Researcher: The target is small nuclear ribonucleoprotein E from Albugo laibachii Nc14.
Target sequence: MSTRVQKPMTQPINLMFRFLQNKARVQIWLYEQTQTRIEGRIMGFDEYMNIVLDEAEEVDVKKAKRAPLGRILLKGDTITLMMSIDGSTRA
Starting nanobody, numbered sequentially along the chain: QVQLQESGGGLVQPGGSLRLSCAASGSVPSNSENGWYRQAPGKQRELVAAIFPDGRVGYADSVKGRFTISRDNAKNTVYLQMNSLKPEDTAVYYCTAFIMSDMEEYWGQGTQVTVSS

Folding the sequences together gives this model.
């Protein structure tokens, strides 16, 4: 079974609203960086899908290491996928 | 430095309507993300409506079809039209603005809405 999510720029607005409403943590996959993921809580985004994450972490998938990033801005063009991680990948 | 001020709260009977206003001062970009939260006594604060930078809107299920968020960029003001009010809508309502360049969310002081017969 595989989990697939669309790029953030094609996400339905009701899904983005739910992320804000639930204070959900998301995992973000980066363009051309398949071994590194960013996780954090969405604080807000703009019409270009630039996203501010709070309590963000850099995740090294292969080494299973996490490094805190604090509050960061991710440029929309660096994001290929976004998914909620509430009960999906951390069990 | 952004300051937000809500107005328009008050006492209203069930089935009635209120329009909340949120006036912003300072430099607020026209593409900011704006929201309305509410907090009822003994409950957690909840997001009830948001208007996103591209003008699309979102609503909590509990208010869908009854509440409408809108934004007047010329007046630096966000509105929440609340129709068909119910006692469970009783809460302090807060407006917010998320400013991307500041990476920060700003909050108003809140306005009380009471729905009671």
């Amino acid at each position: 079974m595989s989990t697939r999510v669309q790029k953030p720029m094609t996400q339905p607005i009701n899904l983005m609203f739910r992320f804000l409403q639930n204070k959900a943590r998301v995992q973000i996959w980066l363009y051309e960086q398949t071994q590194t993921r960013i996780e954090g809580r969405i604080m807000g985004f703009d019409e270009y899908m630039n996203i501010v994450l709070d309590e963000a972490e850099e995740v090294d998938v292969k080494k299973a290491k996490r490094a805190p990033l604090g509050r960061i801005l991710l440029k929309g063009d660096t994001i290929t996928l976004m998914m909620s991680i509430d009960g999906s990948t951390r069990a | 430095q952004v300051q937000l001020q809500e107005s328009g709260g008050g006492l209203v009977q069930p089935g009635g309507s209120l329009r909340l206003s949120c006036a912003a001062s300072g430099s607020v970009p026209s593409n900011s993300e704006n929201g309305w939260y509410r907090q009822a006594p003994g409950k957690q604060r909840e997001l009830v409506a948001a208007i996103f930078p591209d003008g699309r809107v979102g609503y909590a299920d509990s208010v869908k079809g009854r509440f409408t968020i809108s934004r007047d960029n010329a007046k630096n003001t966000v509105y929440l039209q609340m129709n068909s009010l119910k006692p469970e809508d009783t809460a302090v309502y807060y407006c917010t603005a998320f400013i991307m360049s500041d990476m920060e969310e700003y909050w108003g002081q809140g306005t009380q809405v009471t729905v009671s017969s």
Every structure and every effect on binding discussed here is computed, not measured, and may turn out to be mistaken. What does the first variant do, with F52L and R56D in CDR2 and F98A in CDR3?

Modeller: F52L, R56D and F98A together are expected to reduce affinity strongly, so the starting design stays the current lead. There, F52 packs against I13, F17, L20 and F45 of the target, R56 lies against target I13, and F98 covers target M43, G44 and V52. The variant has no reliable modelled pose, so its new contacts can't be read. A likely reason is lost nonpolar bulk, since alanine is far smaller than phenylalanine, but the three mutations can't be separated.

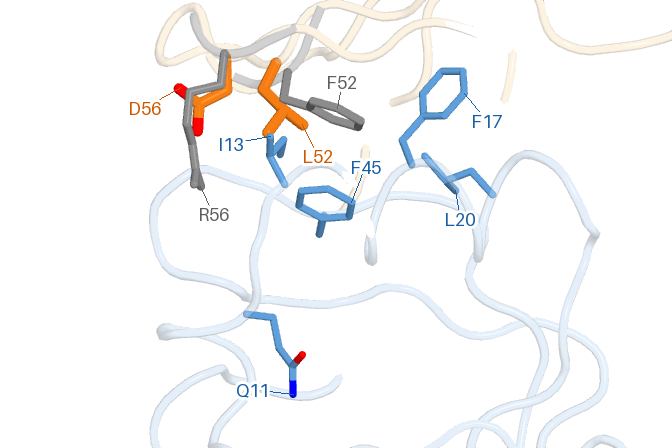
F52L and R56D laid onto the earlier design's pose, near target residues I13, F17, L20 and F45, with old side chains gray, new ones orange and the target's residues blue. Each close-up shows one of several predicted models, with close polar atoms joined by dashes; some don't hold up in repeat predictions, and the text doesn't count them.

Researcher: What if F98 in CDR3 is changed alone, as F98E?

Modeller: F98E is computed to be strongly unfavorable, and the current lead is unchanged. F98 rests on target M43, G44 and V52, while E98 keeps only G44. Nearby, P53 loses target E47 and M103 loses its packing on target R71, though M100 gains I51. The probable cause is a charged side chain placed where the target offers mostly nonpolar surface. Here the mutation stands alone, so the loss belongs to it.

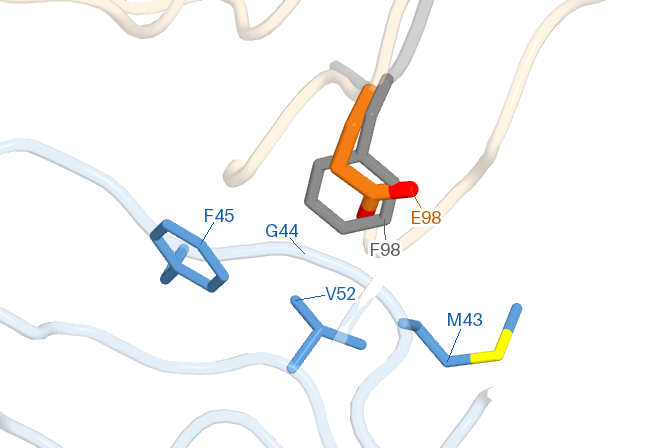
F98E beside target residues M43, G44, F45 and V52.

Researcher: Next is a CDR2 set: F52I, R56K and G58D.

Modeller: Predicted affinity is much lower with F52I, R56K and G58D, and the lead stays put. In the lead, F52 fills the space between target I13, F17, L20 and F45, R56 packs on I13, and G58 only grazes F17. Once more the variant lacks a dependable pose, so the contacts don't explain the loss or say which mutation matters most.

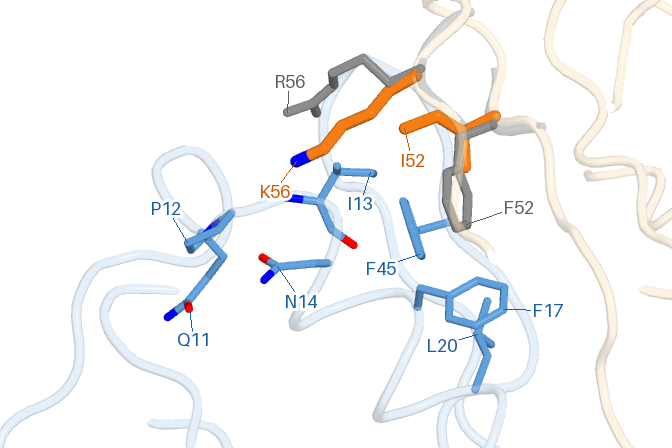
F52I and R56K laid onto the earlier design's pose, near target residues I13, N14, F17, L20 and F45.

Researcher: E104 in CDR3 forms a salt bridge with target R71. What does E104Q do?

Modeller: E104Q leaves predicted affinity about the same, so it is not carried forward. Q104 replaces the salt bridge with a hydrogen bond to the same arginine, while P53 loses its contact with target E47 and M100 loses V52. Glutamine is neutral but still polar, which may be why it serves nearly as well here.

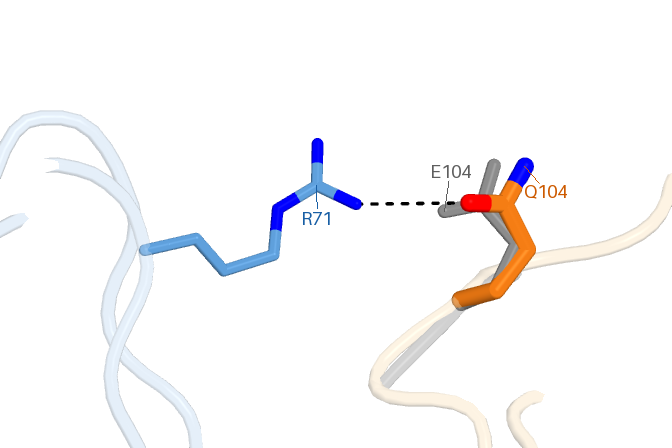
E104Q facing target residue R71.

Researcher: And P53L in CDR2?

Modeller: P53L makes no clear difference to the modelled interface, and the lead remains as it was. P53 touches target D46 and E47; L53 keeps D46 and gives up E47. Both side chains are nonpolar and face acidic residues, so neither has an obvious advantage.

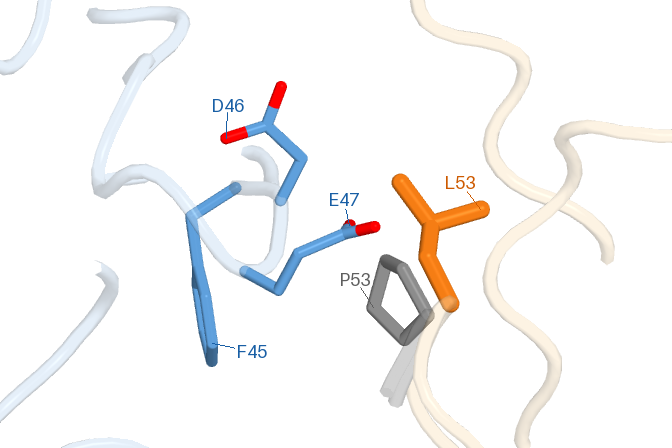
P53L near target residues F45, D46 and E47.

Researcher: The next variant joins F52W and G58V in CDR2 with E104D in CDR3.

Modeller: With F52W, G58V and E104D, the modelled interface deteriorates, and the current lead holds. W52 stays on target I13 and F45, adds D46 and a side-chain hydrogen bond to the backbone of F45, but leaves F17 and L20. V58 packs on target I13 and F17, and D104 keeps the salt bridge with R71. Elsewhere, P53 loses D46, M100 loses V52 and M103 loses its packing on R71. The larger side chains may disturb the fit, though no single mutation can be blamed.

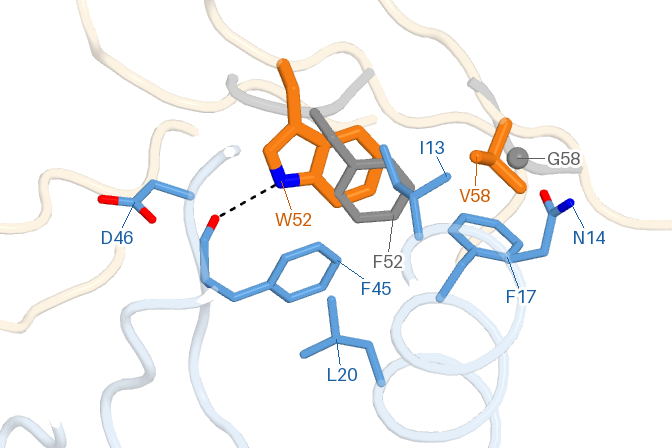
F52W and G58V near target residues I13, N14, F17, L20, F45 and D46.

Researcher: In CDR1, E33 makes a side-chain hydrogen bond to the backbone of target F45. What about E33M?

Modeller: E33M is expected to enhance affinity, and the variant becomes the current lead. M33 gives up that hydrogen bond and instead packs on target L20, G44 and F45. A flexible nonpolar side chain probably suits this largely nonpolar pocket better than a charged one. As the only mutation, it earns the credit.

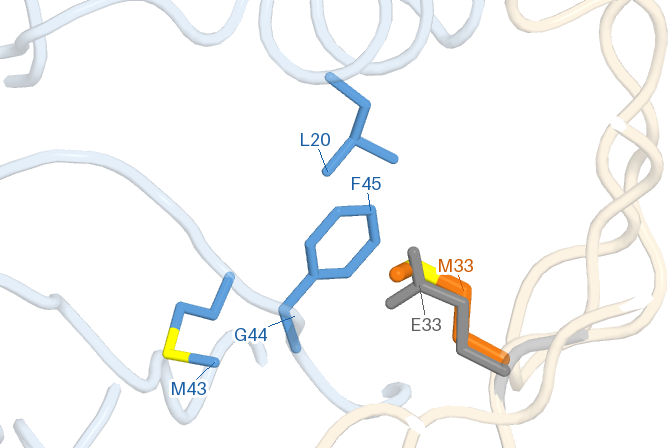
E33M beside target residues L20, M43, G44 and F45.

Researcher: With M33 in place, what do N31I in CDR1 and F52D and G58H in CDR2 do?

Modeller: N31I, F52D and G58H together are computed to be unfavorable, so the E33M design remains the lead. I31 has no steady target contact, and D52 hardly reaches target I13, where F52 had packed on I13, F17, L20 and F45. H58 does gain packing on N14 and F17 and a hydrogen bond to N14. However, M33 loses L20 and G44, and D54 now sits near target E47, which carries the same charge. Small, charged D52 is a poor substitute for an aromatic ring on nonpolar surface, which may account for part of the loss.

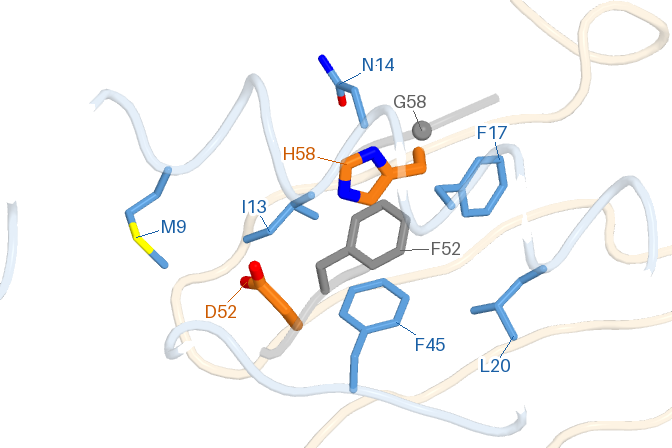
F52D and G58H near target residues I13, N14, F17, L20 and F45.

Researcher: What does G58Y do by itself?

Modeller: Predicted affinity is lower with G58Y, and the lead is unchanged. G58 barely meets target F17, whereas Y58 packs on it, yet the whole pose shifts. M33 gains F17 but loses L20 and G44, and L47 in the framework also loses L20. The bulky ring may simply not fit where glycine sat, so its own new contact comes at the expense of others.

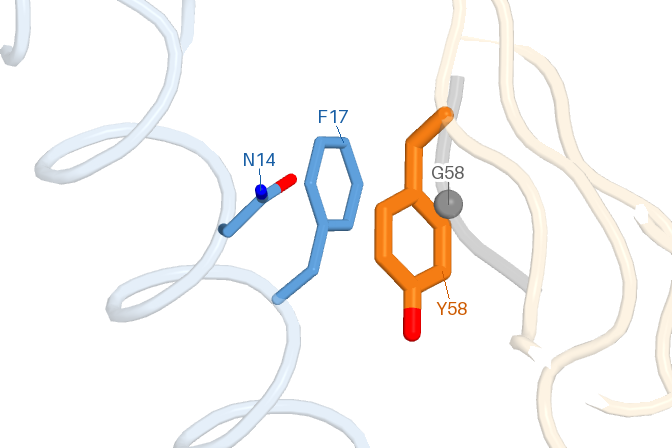
G58Y near target residues N14 and F17.

Researcher: N31 in CDR1 lies close to target D46 and E47. Does N31R help?

Modeller: N31R is predicted to leave affinity essentially unchanged, and it is not adopted. R31 packs on target E47 and forms a salt bridge with it, as opposite charges allow, while M100 loses its contact with N50. The contacts don't show why the new salt bridge brings no clear gain.

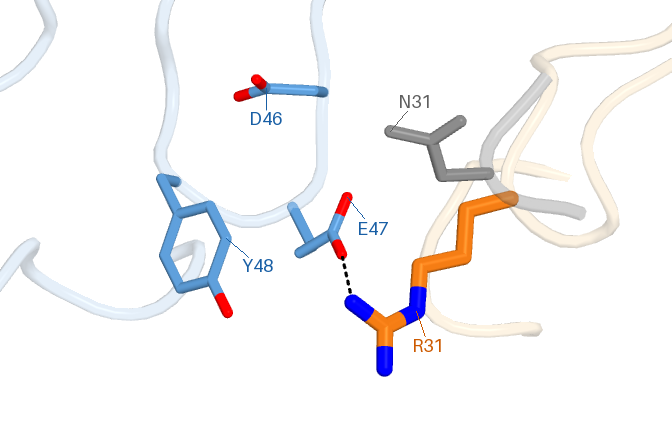
N31R near target residues D46, E47 and Y48.

Researcher: Back at position 58, what about G58R?

Modeller: G58R produces no clear change in predicted affinity, so glycine stays in the lead. R58 packs on target I13 and F17 and hydrogen-bonds to N14, contacts that glycine has no side chain to make. Why they add nothing overall is not evident from the model.

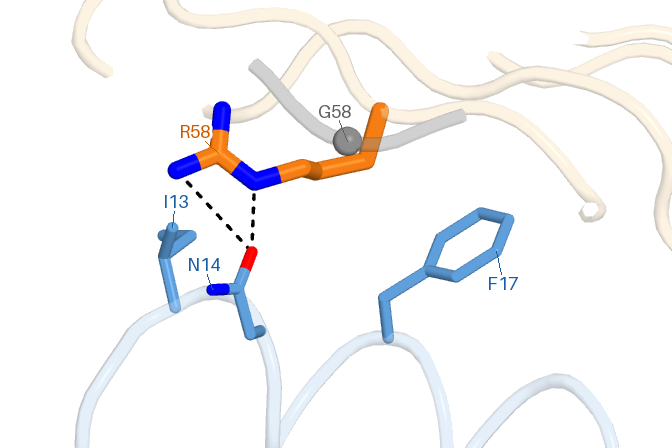
G58R near target residues I13, N14 and F17.

Researcher: Now three neighbors in CDR2 change together: F52L, P53G and D54N.

Modeller: The modelled interface improves with F52L, P53G and D54N, and all three join E33M in the new current lead. L52 keeps target I13, F17 and F45, drops L20, and picks up D46 and E47. G53 only brushes E47, where P53 had packed on F45, D46 and E47. N54 moves from target M9 to E47, and N31 now hydrogen-bonds to D46. Replacing D54 with a neutral residue beside the acidic D46 and E47 plausibly helps, but the three contributions can't be told apart.

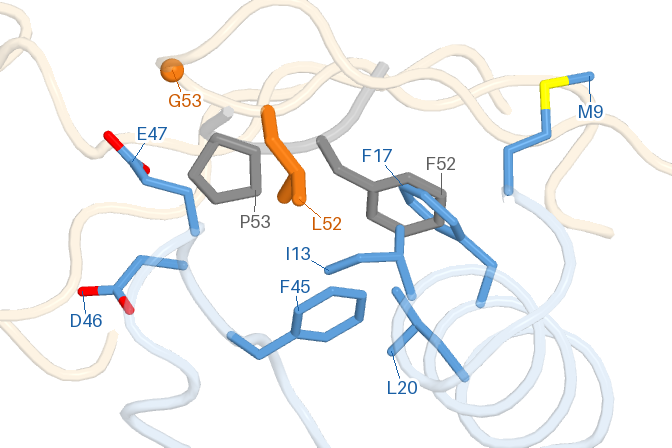
F52L and P53G near target residues I13, F17, L20, F45, D46 and E47.

Researcher: Y59, also in CDR2, makes a hydrogen bond to target Q21 through its backbone. What does Y59R do?

Modeller: Y59R leaves predicted affinity about level, and the lead keeps Y59. R59 has no steady contact with the target, so the bond to Q21 is gone, and N31 loses its packing on D46. The model suggests that neither loss costs much, without showing what compensates.

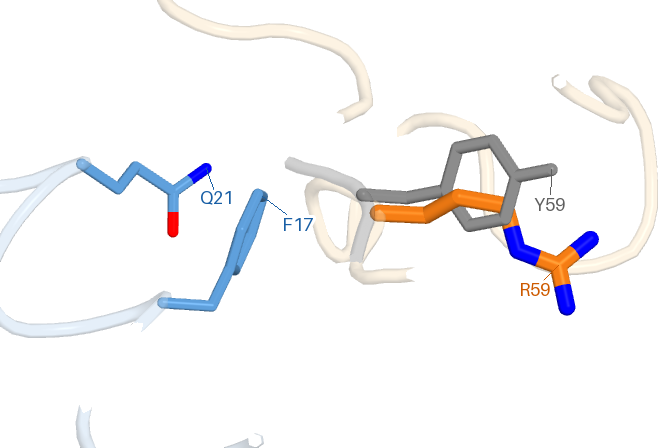
Y59R near target residues F17 and Q21.

Researcher: What about a CDR3 set: M100L, M103R and E105T?

Modeller: M100L, M103R and E105T give a predicted affinity close to the lead's, so none is kept. L100 packs on target N50 and L73, whereas M100 spans F45, D46, N50, I51 and V52. R103 retains V52, R71 and the backbone hydrogen bond to R71 but leaves I72 and L73. T105 just reaches M43, and F98 gains F45. Leucine is still nonpolar, which may soften the change at position 100, though any offsetting effects within the set stay hidden.

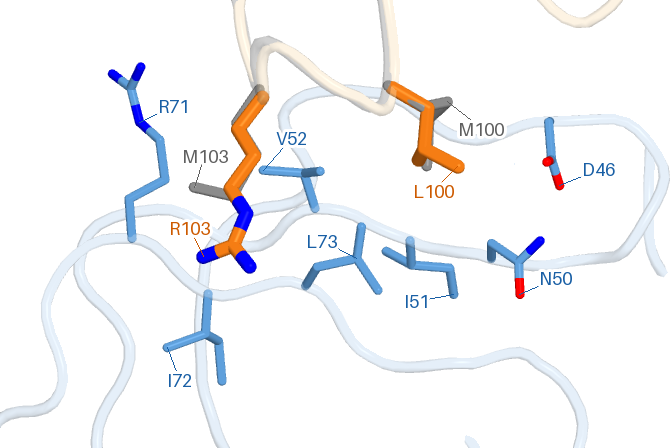
M100L and M103R near target residues D46, N50, I51, V52, R71, I72 and L73.

Researcher: Next, N31M in CDR1, L52R in CDR2 and F98L in CDR3.

Modeller: N31M, L52R and F98L are expected to reduce affinity sharply, and the lead stands. M31 loses N31's hydrogen bond and packing on target D46. R52 keeps I13, F45 and D46 and gains a side-chain hydrogen bond to the backbone of D46, but leaves F17 and E47. L98 holds G44 and V52, swapping M43 for F45. Putting a charge at position 52, among nonpolar target residues, may contribute, but the shares of the three are unknown.

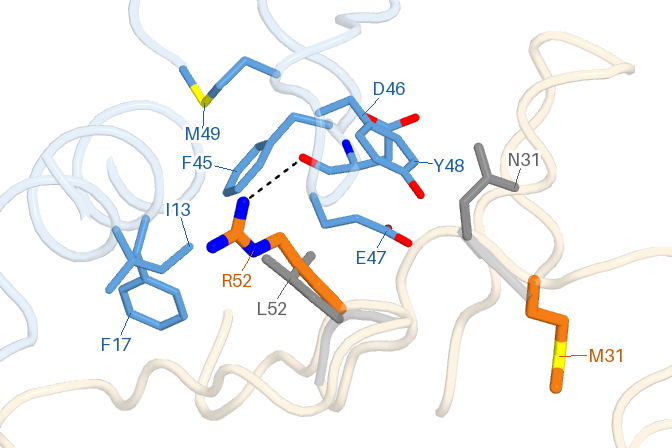
N31M and L52R near target residues I13, F17, F45, D46 and E47.

Researcher: G58R made little difference earlier. What happens in the present lead?

Modeller: This time G58R is computed to be unfavorable, and the lead keeps G58. R58 packs on target F17 but comes close to R18, without the earlier hydrogen bond to N14. N31 loses packing on D46, and L47 loses L20. Repulsion between the two positive charges is a reasonable explanation.

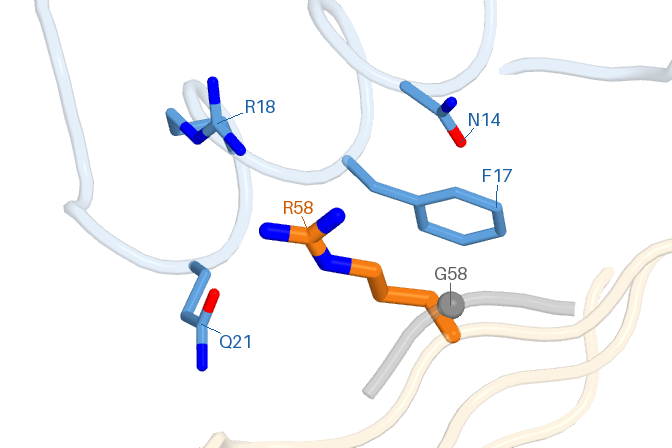
G58R near target residues N14, F17, R18 and Q21.

Researcher: Which design ends up best?

Modeller: The one carrying E33M, F52L, P53G and D54N, with a predicted affinity higher than the starting design's.
Final nanobody: QVQLQESGGGLVQPGGSLRLSCAASGSVPSNSMNGWYRQAPGKQRELVAAILGNGRVGYADSVKGRFTISRDNAKNTVYLQMNSLKPEDTAVYYCTAFIMSDMEEYWGQGTQVTVSS

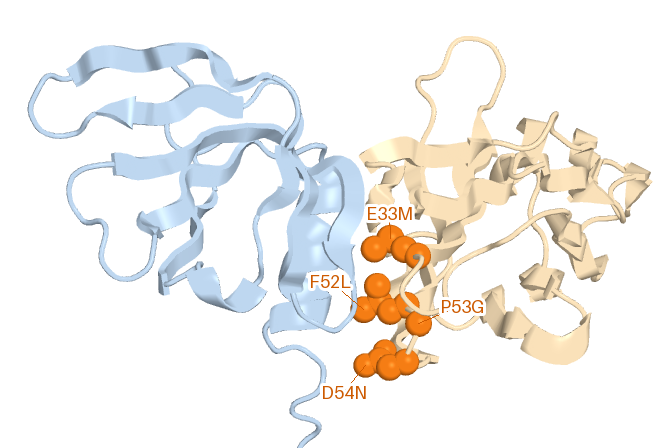
The whole final complex, with the target pale blue, the binder pale orange, and the side chains at E33M, F52L, P53G and D54N, where it differs from the start, as orange spheres.

Researcher: What, then, does this target want from a binder?

Modeller: The predictions favor nonpolar side chains over its nonpolar surface. Position 33 has the clearest case: methionine, against target L20 and F45, outdoes glutamate. Position 98 favors phenylalanine over M43, G44 and V52; glutamate there is strongly unfavorable by itself, while alanine and leucine appear only in sets that fare badly. Position 52 seems to need a nonpolar residue against I13, F17 and F45. Leucine belongs to both a failing set and the improved one, so its neighbors matter, and aspartate and arginine occur only in weaker sets.

Beside acidic D46 and E47, the favored combination has G53 and neutral N54, with N31 hydrogen-bonding to D46. Position 58 is best left as glycine: tyrosine lowers predicted affinity, and arginine ranges from neutral to harmful. At position 104, a polar partner for R71 is enough, charged or not. M100 and M103 cover V52 and its surroundings, yet tolerate replacement as a set. Above all, avoid placing charge on the nonpolar patches, bulk at position 58, or a positive charge near R18.